The target was a class I tRNA ligase family protein from Selenomonadaceae.

Target sequence, possibly a single domain: EINLGQDGNFSRDALIQRINSDLANDLGNLLHRTLNMTIKFQDGVLLAPEGESEVDKSLKVDAKETVDFFKKNMQDMQLSATIKKVWAFISRANKYIDETTPWALAKDPAKKQELANVMYNLAESLRVISVLISPFMPVTAGRIWKQLNLPQAFKDVQIEDIESWGGVPAGLKVGEPEQLFPRIEVEKEEAEKPARRQSRRKLPSRRKQRRKKKCRA

Starting nanobody, numbered sequentially along the chain: QVQLQESGGGVVGPGGSLRLACAFSGRISRGWILAWFRQTPGEERDFVAAILWAFNLTSYGDFVEGRFTITRDNAKNTVNLQMNFLKPEDTADYYCAAIRFGANLKLYFYWGQGTQVTVSS

Structure prediction before any mutation:
Amino acid sequence: EINLGQDGNFSRDALIQRINSDLANDLGNLLHRTLNMTIKFQDGVLLAPEGESEVDKSLKVDAKETVDFFKKNMQDMQLSATIKKVWAFISRANKYIDETTPWALAKDPAKKQELANVMYNLAESLRVISVLISPFMPVTAGRIWKQLNLPQAFKDVQIEDIESWGGVPAGLKVGEPEQLFPRIEVEKEEAEKPARRQSRRKLPSRRKQRRKKKCRA
Amino acid sequence: QVQLQESGGGVVGPGGSLRLACAFSGRISRGWILAWFRQTPGEERDFVAAILWAFNLTSYGDFVEGRFTITRDNAKNTVNLQMNFLKPEDTADYYCAAIRFGANLKLYFYWGQGTQVTVSS
């Protein structure tokens, strides 16, 4: 758990390694499956949802709980707990794919609306996820937003935009799938170098010894 | 690169109020946290308050006990700390910080020069 008043580099490093591994696998899988199935089954178009199943309701409840948890716990700067909650929702959305079996729905013309609902809910889940991860992984969040082809400029998106389900426009054509975490670019995701300097060991915490300003900041 | 400059420090009697301002220059992106810390001589810096810029979400150190309020002003590129009901224990150098996540989720801090607050009888 990360607390702004504490310098826990060891703890933060272990958390970062776990989160990057788990998020890369789960989030990349969710995005990849959603986009490819939408392209394959619906010609890339996210059709209007109509009605909802009990599993659809469960996903929406989990999304709302995740957004509410994010707001409360980010307000208290509980970064680790917040990241873990968002990760749990990513896992839930992946499980929702397995529960709803879109590939089976796609084979049955009588299930066309049910398929449309599932694909819409997956895209909507990704919209919510991209906003929630944007403070932590802004480049990755932007890549999700672009691949969903959402019309609002990502820089203008606010937490209020995901407080209600249904922000993906019906009829939206998704963008081209790309690897979310290319193996080369994961290590280069952040273009901004620490403005630190470097004498440090690290930060200018340190009136105590770590230098200030530090050549770069 | 972000540069920060605090202002508004001074001397006040117990129970008084001060408003600190932190003007920043440079580009603040949506993933940044703006914060106030304080330090007395010989002590580590204590967390006072923070605001997550993109979502206007605030946090406070326990010792604040509802007496301080952090706010942002997007038009002026400032983050402000309203301090009410000041106690002698609040005497310290107050530092503004800009904090961001790096690519591997490490936190990077950019500090101002500090402004002195003295609460004396």

All structures and binding effects described here were inferred by computation, and none was observed in an experiment.

The first variant changed the binder's S to Q at position 59, in CDR2, and F to M at position 101, in CDR3. S59 had hydrogen-bonded to the backbone of the target's Q75 and rested against M77, while F101 lay on the target's L79 and F136. The pair was predicted to hurt binding, and the starting sequence remained the working design. The variant could not be placed reliably on the target. A longer glutamine may have overshot the backbone bond, or a flexible methionine may have been a poor substitute for a ring, but the two effects could not be separated.

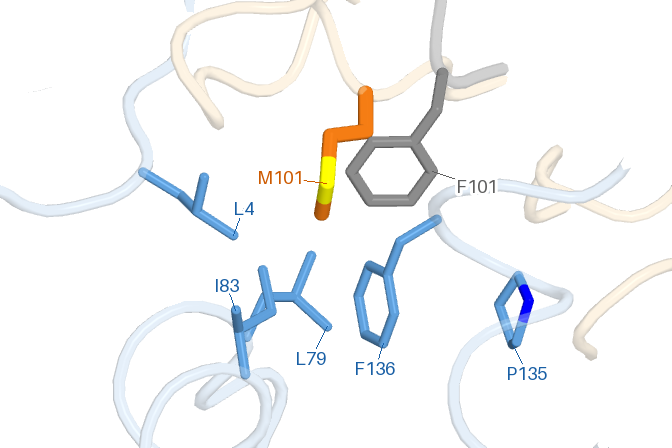
F to M at position 101 beside the target's L79, I83, P135 and F136, with the old side chain in gray, the new one in orange and target residues in blue. Each close-up shows one of several predicted models, with close polar atoms joined by dashes; the text goes by what most predictions agree on, which may be fewer bonds.

Next came R to L at position 30, in CDR1, where the arginine had formed hydrogen bonds to the backbone of the target's K155 and V157. The sequence containing it was predicted to bind more loosely and was set aside. No dependable bound arrangement emerged. A leucine side chain cannot donate hydrogen bonds, so the substitution probably removed an anchor to the target's backbone.

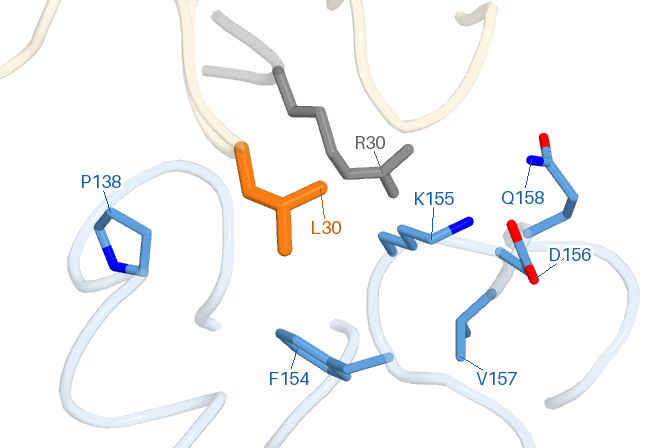
R to L at position 30, with the target's F154, K155, D156 and V157.

A to P at position 103 altered a CDR3 residue that had no consistent contact with the target. This variant's modelled grip was tighter than before, and it became the working design. The proline made no regular contact either. The binder shifted, bringing its K106 near the target's R12, a pairing of positive charges that would hardly be expected to help. The contacts did not explain the gain, although proline may have stiffened the loop in a useful shape.

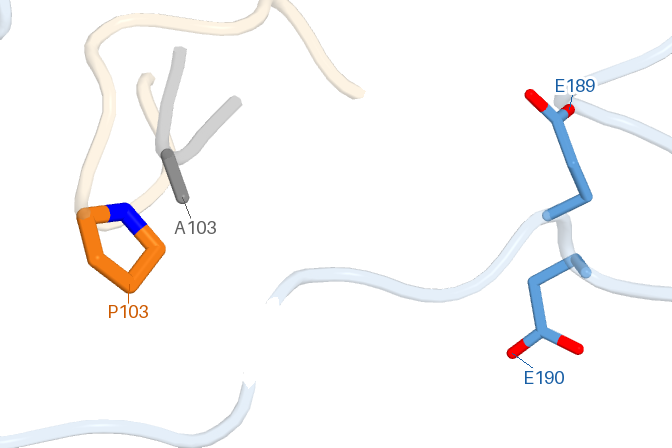
A to P at position 103, with the target's E189 and E190.

The following substitution was L to F at position 52, in CDR2. In the working design, the leucine sat against the target's M74 and P135. The change was predicted to help binding and was carried forward. Phenylalanine kept M74 and traded P135 for M77 and L79. As the binder moved, its F47 also reached M77, and K106 drew away from R12. A broad ring probably covered this patch of methionine and leucine side chains better, and relief of the charge repulsion may have contributed.

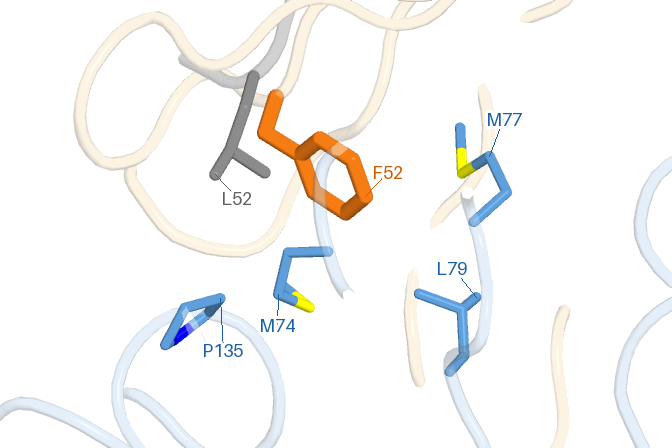
L to F at position 52, with the target's M74, M77, L79 and P135.

R to A at position 30 was then combined with Y to W at position 108, in CDR3. By now R30 hydrogen-bonded to the target's S134 and to the backbone of F154, K155 and V157, while lying against S134, P138 and F154. Y108 had no lasting contact. The sequence containing both was expected to bind far more loosely and was dropped. In a shifted arrangement, alanine only grazed S134, P135 and P138, and tryptophan leaned on the target's E192 and K193. Losing the arginine's hydrogen bonds was the likelier cause, though the tryptophan was not tested alone.

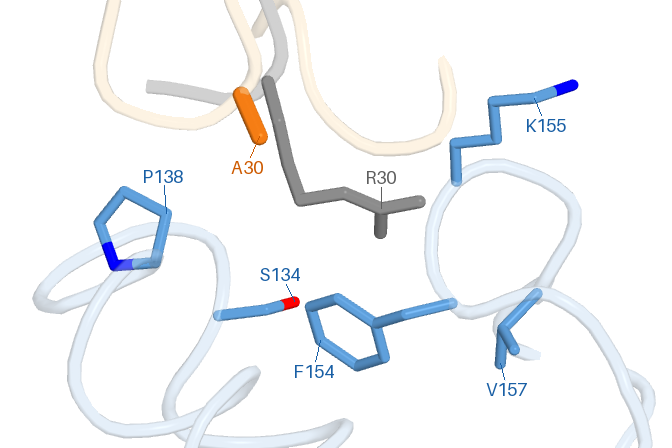
R to A at position 30, with the target's S134, P138, F154, K155 and V157.

Another variant paired N to Q at position 104 with Y to L at position 108, both in CDR3. N104 had just brushed the target's Q17, and Y108 had no settled partner. Its predicted grip was tighter than before, so both substitutions entered the working design. The binder repositioned and Q104 settled against the target's N20, while L108 still lacked a regular contact. Glutamine's extra length may have let it reach this polar helix residue, but neither substitution could be credited individually.

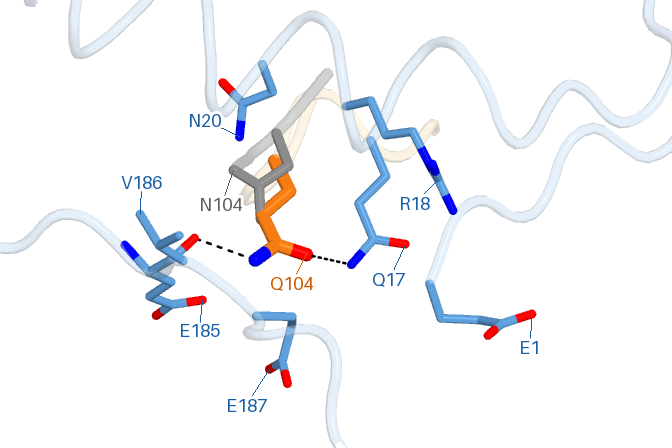
N to Q at position 104, with the target's Q17, R18 and N20.

T to Q at position 58, in CDR2, came together with Q to K at position 104. T58 had only skimmed the target's Q75, and Q104 lay on N20. The combination was computed to hurt binding and was not kept. Each new residue had much the same contact as its predecessor, but the binder moved and its L107 lost the target's L79. That loss of hydrophobic packing may have mattered, although it could not be traced to either substitution.

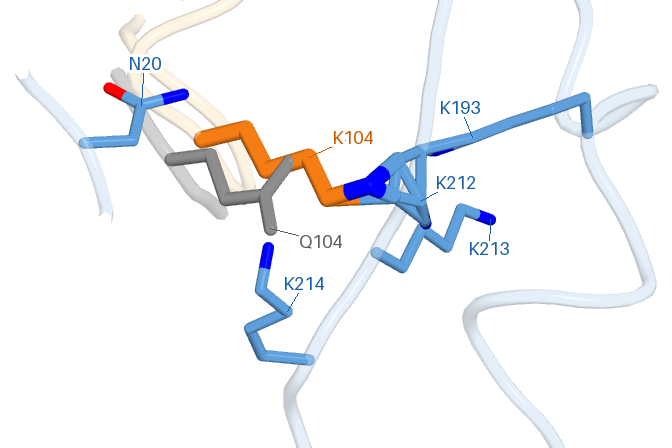
Q to K at position 104, with the old binder laid onto the new pose and the target's N20, K193 and K212 to K214 shown.

Two CDR2 substitutions followed, A to T at position 50 and F to M at position 52. A50 had been in faint contact with the target's M77, and F52 covered M74, M77 and L79. The sequence containing them was predicted to bind much more loosely, leaving the working design unchanged. T50 pressed on M77, while M52 touched M74 and P135, as the original leucine had. The binder shifted, separating its A54 from P135 and breaking the bond from R30 to the K155 backbone. This fitted a preference for a ring at position 52, though crowding by threonine could also have contributed.

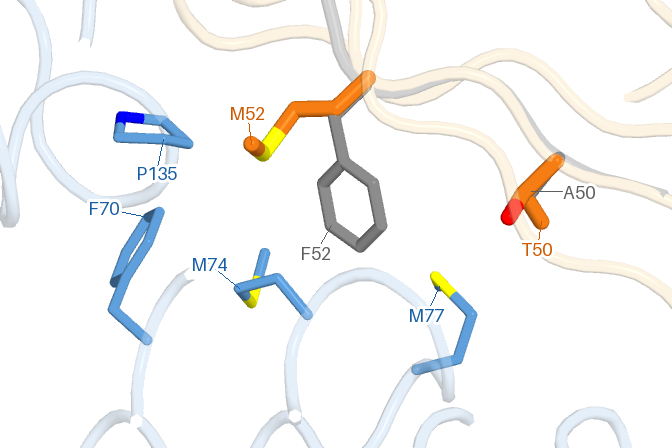
F to M at position 52 and A to T at position 50, with the old binder laid onto the new pose, beside the target's F70, M74, M77 and P135.

The next variant carried R to Y at position 30 and F to N at position 109, in CDR3. R30 had been hydrogen-bonded to the target's S134 and the backbone of F154, K155 and V157, and F109 lightly touched the target's N3 and F10. Its modelled grip was far looser than before, and it was discarded. Tyrosine lay on S134 and P138 without recreating the hydrogen bonds, and N109 met the target's I2. Elsewhere the binder's A50 gained M77 and F101 gained I83, while L107 lost L79. Extra packing apparently could not replace the arginine's polar network, though the change at position 109 may have shared in the loss.

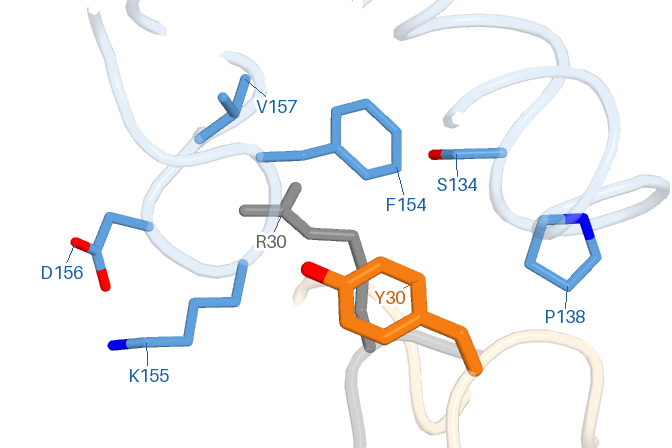
R to Y at position 30, with the target's S134, P138 and F154 to V157.

R to S at position 30 was tried alongside G to D at position 31. R30 held the same network of hydrogen bonds, and its CDR1 neighbour G31 sat at the edge of the target's S134, P135 and P138. Together the substitutions were predicted to hurt binding severely, and neither was retained. No trustworthy complex was obtained. Serine was probably too short to bridge the arginine's partners, and aspartate may have added unwelcome bulk and charge near the target's prolines.

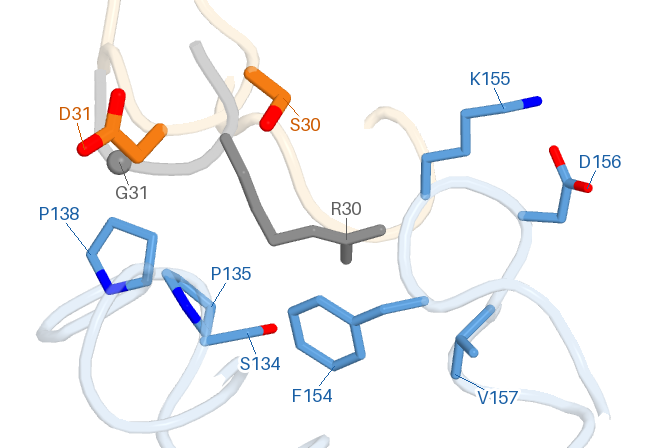
R to S at position 30 and G to D at position 31, with the variant laid onto the earlier design's pose, near the target's S134, P135, P138 and F154 to V157.

Q to W at position 104 replaced the glutamine that rested on the target's N20. The sequence containing it was computed to bind more loosely and was passed over. Tryptophan kept N20 and also reached I16, I184 and E185, but the binder's L107 came off L79, as it had in the variant with lysine here. The bulky ring may have disturbed the packing of the rest of CDR3. Touching more of the target did not in itself improve the prediction.

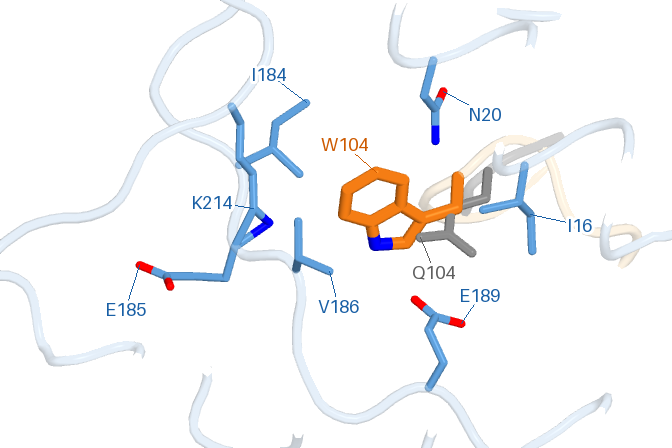
Q to W at position 104, with the target's I16, N20, I184 and E185.

F to L at position 101 exchanged the ring lying on the target's L79 and F136 for a branched hydrophobic side chain. This variant's expected grip was much looser than before, so the phenylalanine stayed. Leucine kept F136 but left L79 for I83 and M137. The binder slid, bringing its I33 onto F136, A50 onto M77 and F55 onto V157, while R30 lost S134 and its bond to the F154 backbone. The ring therefore seemed to help seat the whole binder, with consequences as far away as CDR1.

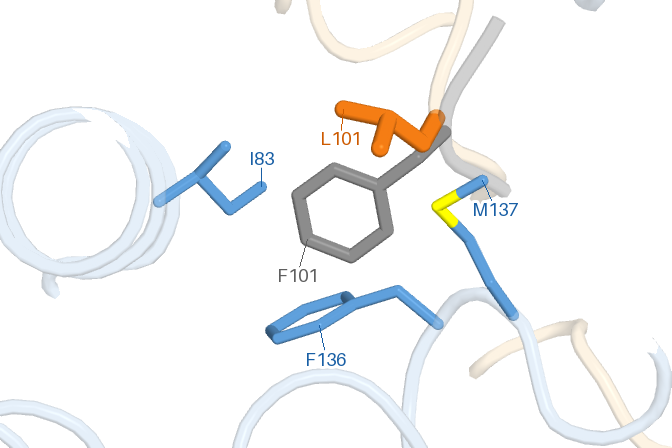
F to L at position 101, with the old binder laid onto the new pose, beside the target's I83, F136 and M137.

The same contact with L79 and F136 was probed by F to V at position 101. It was predicted to do serious harm to binding and was not adopted. The variant had no convincing placement on the target. Valine was probably too small to span those residues. Taken with the leucine and methionine variants, this suggested that the site needed the size and flat shape of a ring as well as hydrophobicity.

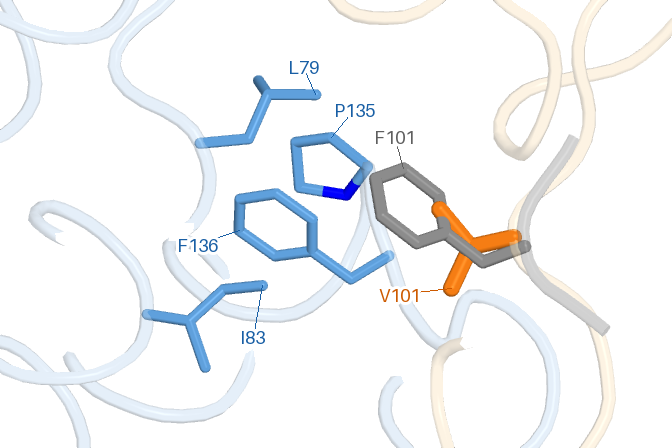
F to V at position 101, with the variant laid onto the earlier design's pose, near the target's L79, I83, P135 and F136.

L to I at position 57 changed a CDR2 residue that lay against the target's M74. The sequence containing it was predicted to bind more tightly and became the working design. Isoleucine preserved the M74 contact and added Q75. Its branch sits closer to the backbone than leucine's, which may have given a snugger fit against this helix without sacrificing hydrophobic character.

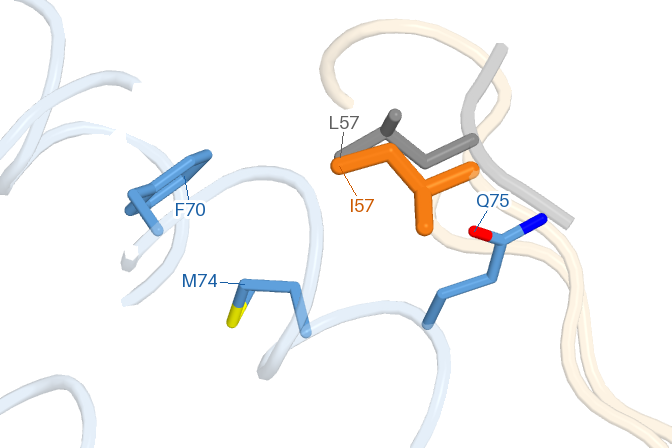
L to I at position 57, with the target's F70, M74 and Q75.

I to R at position 57 then replaced the isoleucine resting on the target's M74 and Q75. The variant's computed grip was far looser than before, and isoleucine was kept. No reliable binding mode was found. A long, charged side chain was presumably ill suited to a spot beside methionine that had accommodated both leucine and isoleucine.

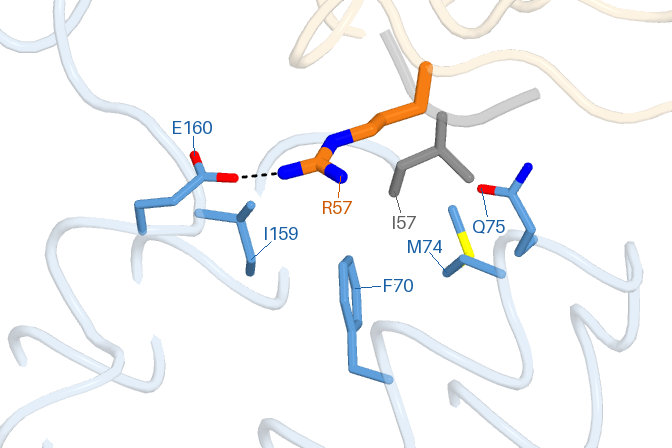
I to R at position 57, with the target's F70, M74, Q75 and I159.

L to D at position 107 altered a CDR3 leucine that, in the current working design, lay against the target's F10. It was predicted to hurt binding greatly and was left out. Aspartate still touched F10, but the binder shifted and its framework residue F37 lost contact with that ring. A carboxylate is costly to shield from water against an aromatic side chain, which probably disrupted this hydrophobic cluster.

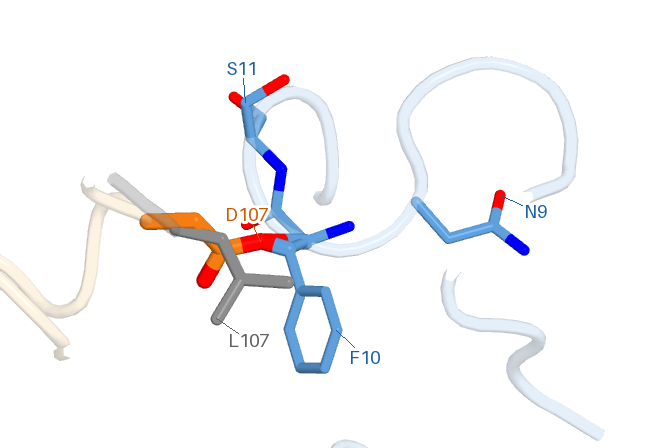
L to D at position 107, with the old binder laid onto the new pose, beside the target's N9, F10 and S11.

The best design overall carried L to F at position 52, L to I at position 57, A to P at position 103, N to Q at position 104 and Y to L at position 108. It was predicted to bind far better than the starting nanobody, and its interface was modelled with confidence.

Final sequence: QVQLQESGGGVVGPGGSLRLACAFSGRISRGWILAWFRQTPGEERDFVAAIFWAFNITSYGDFVEGRFTITRDNAKNTVNLQMNFLKPEDTADYYCAAIRFGPQLKLLFYWGQGTQVTVSS

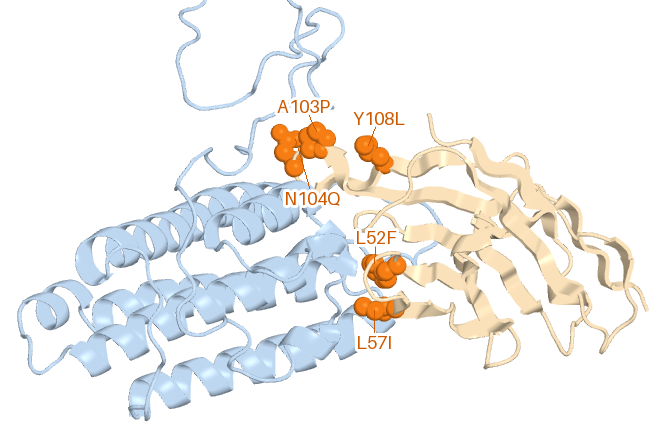
The whole final complex, with the target in pale blue, the binder in pale orange and side chains that differ from the start as orange spheres.

The predictions favored a polar anchor beside a broad hydrophobic surface. The anchor was arginine at binder position 30, which in the final design hydrogen-bonded to the target's S134 and the backbone of F154 and V157. Every variant that replaced it fared worse. The hydrophobic surface favored phenylalanine at position 101, against L79 and F136, and at position 52, against M74, M77 and L79. Isoleucine suited position 57 beside M74 and Q75, and leucine suited position 107, which joined the binder's F37 and F109 on the target's F10. Proline at position 103 was favored without an evident contact, and glutamine at position 104 was favored only as tested together with leucine at position 108.

Other final contacts were never tested in isolation. The binder's F55 lay among the target's F70, V131, P135, Q158 and I159, L105 rested on N20, I83, F136 and M137, and S59 kept its bond to the Q75 backbone. Like charges also sat close together, with the binder's K106 again near R12 and its D46 near D7, and the effect of removing them was unexplored. The predictions argued against giving up the arginine at position 30, replacing the rings at positions 52 and 101 with aliphatic side chains, adding a bulky ring at position 104, and placing charge at the hydrophobic positions 57 and 107.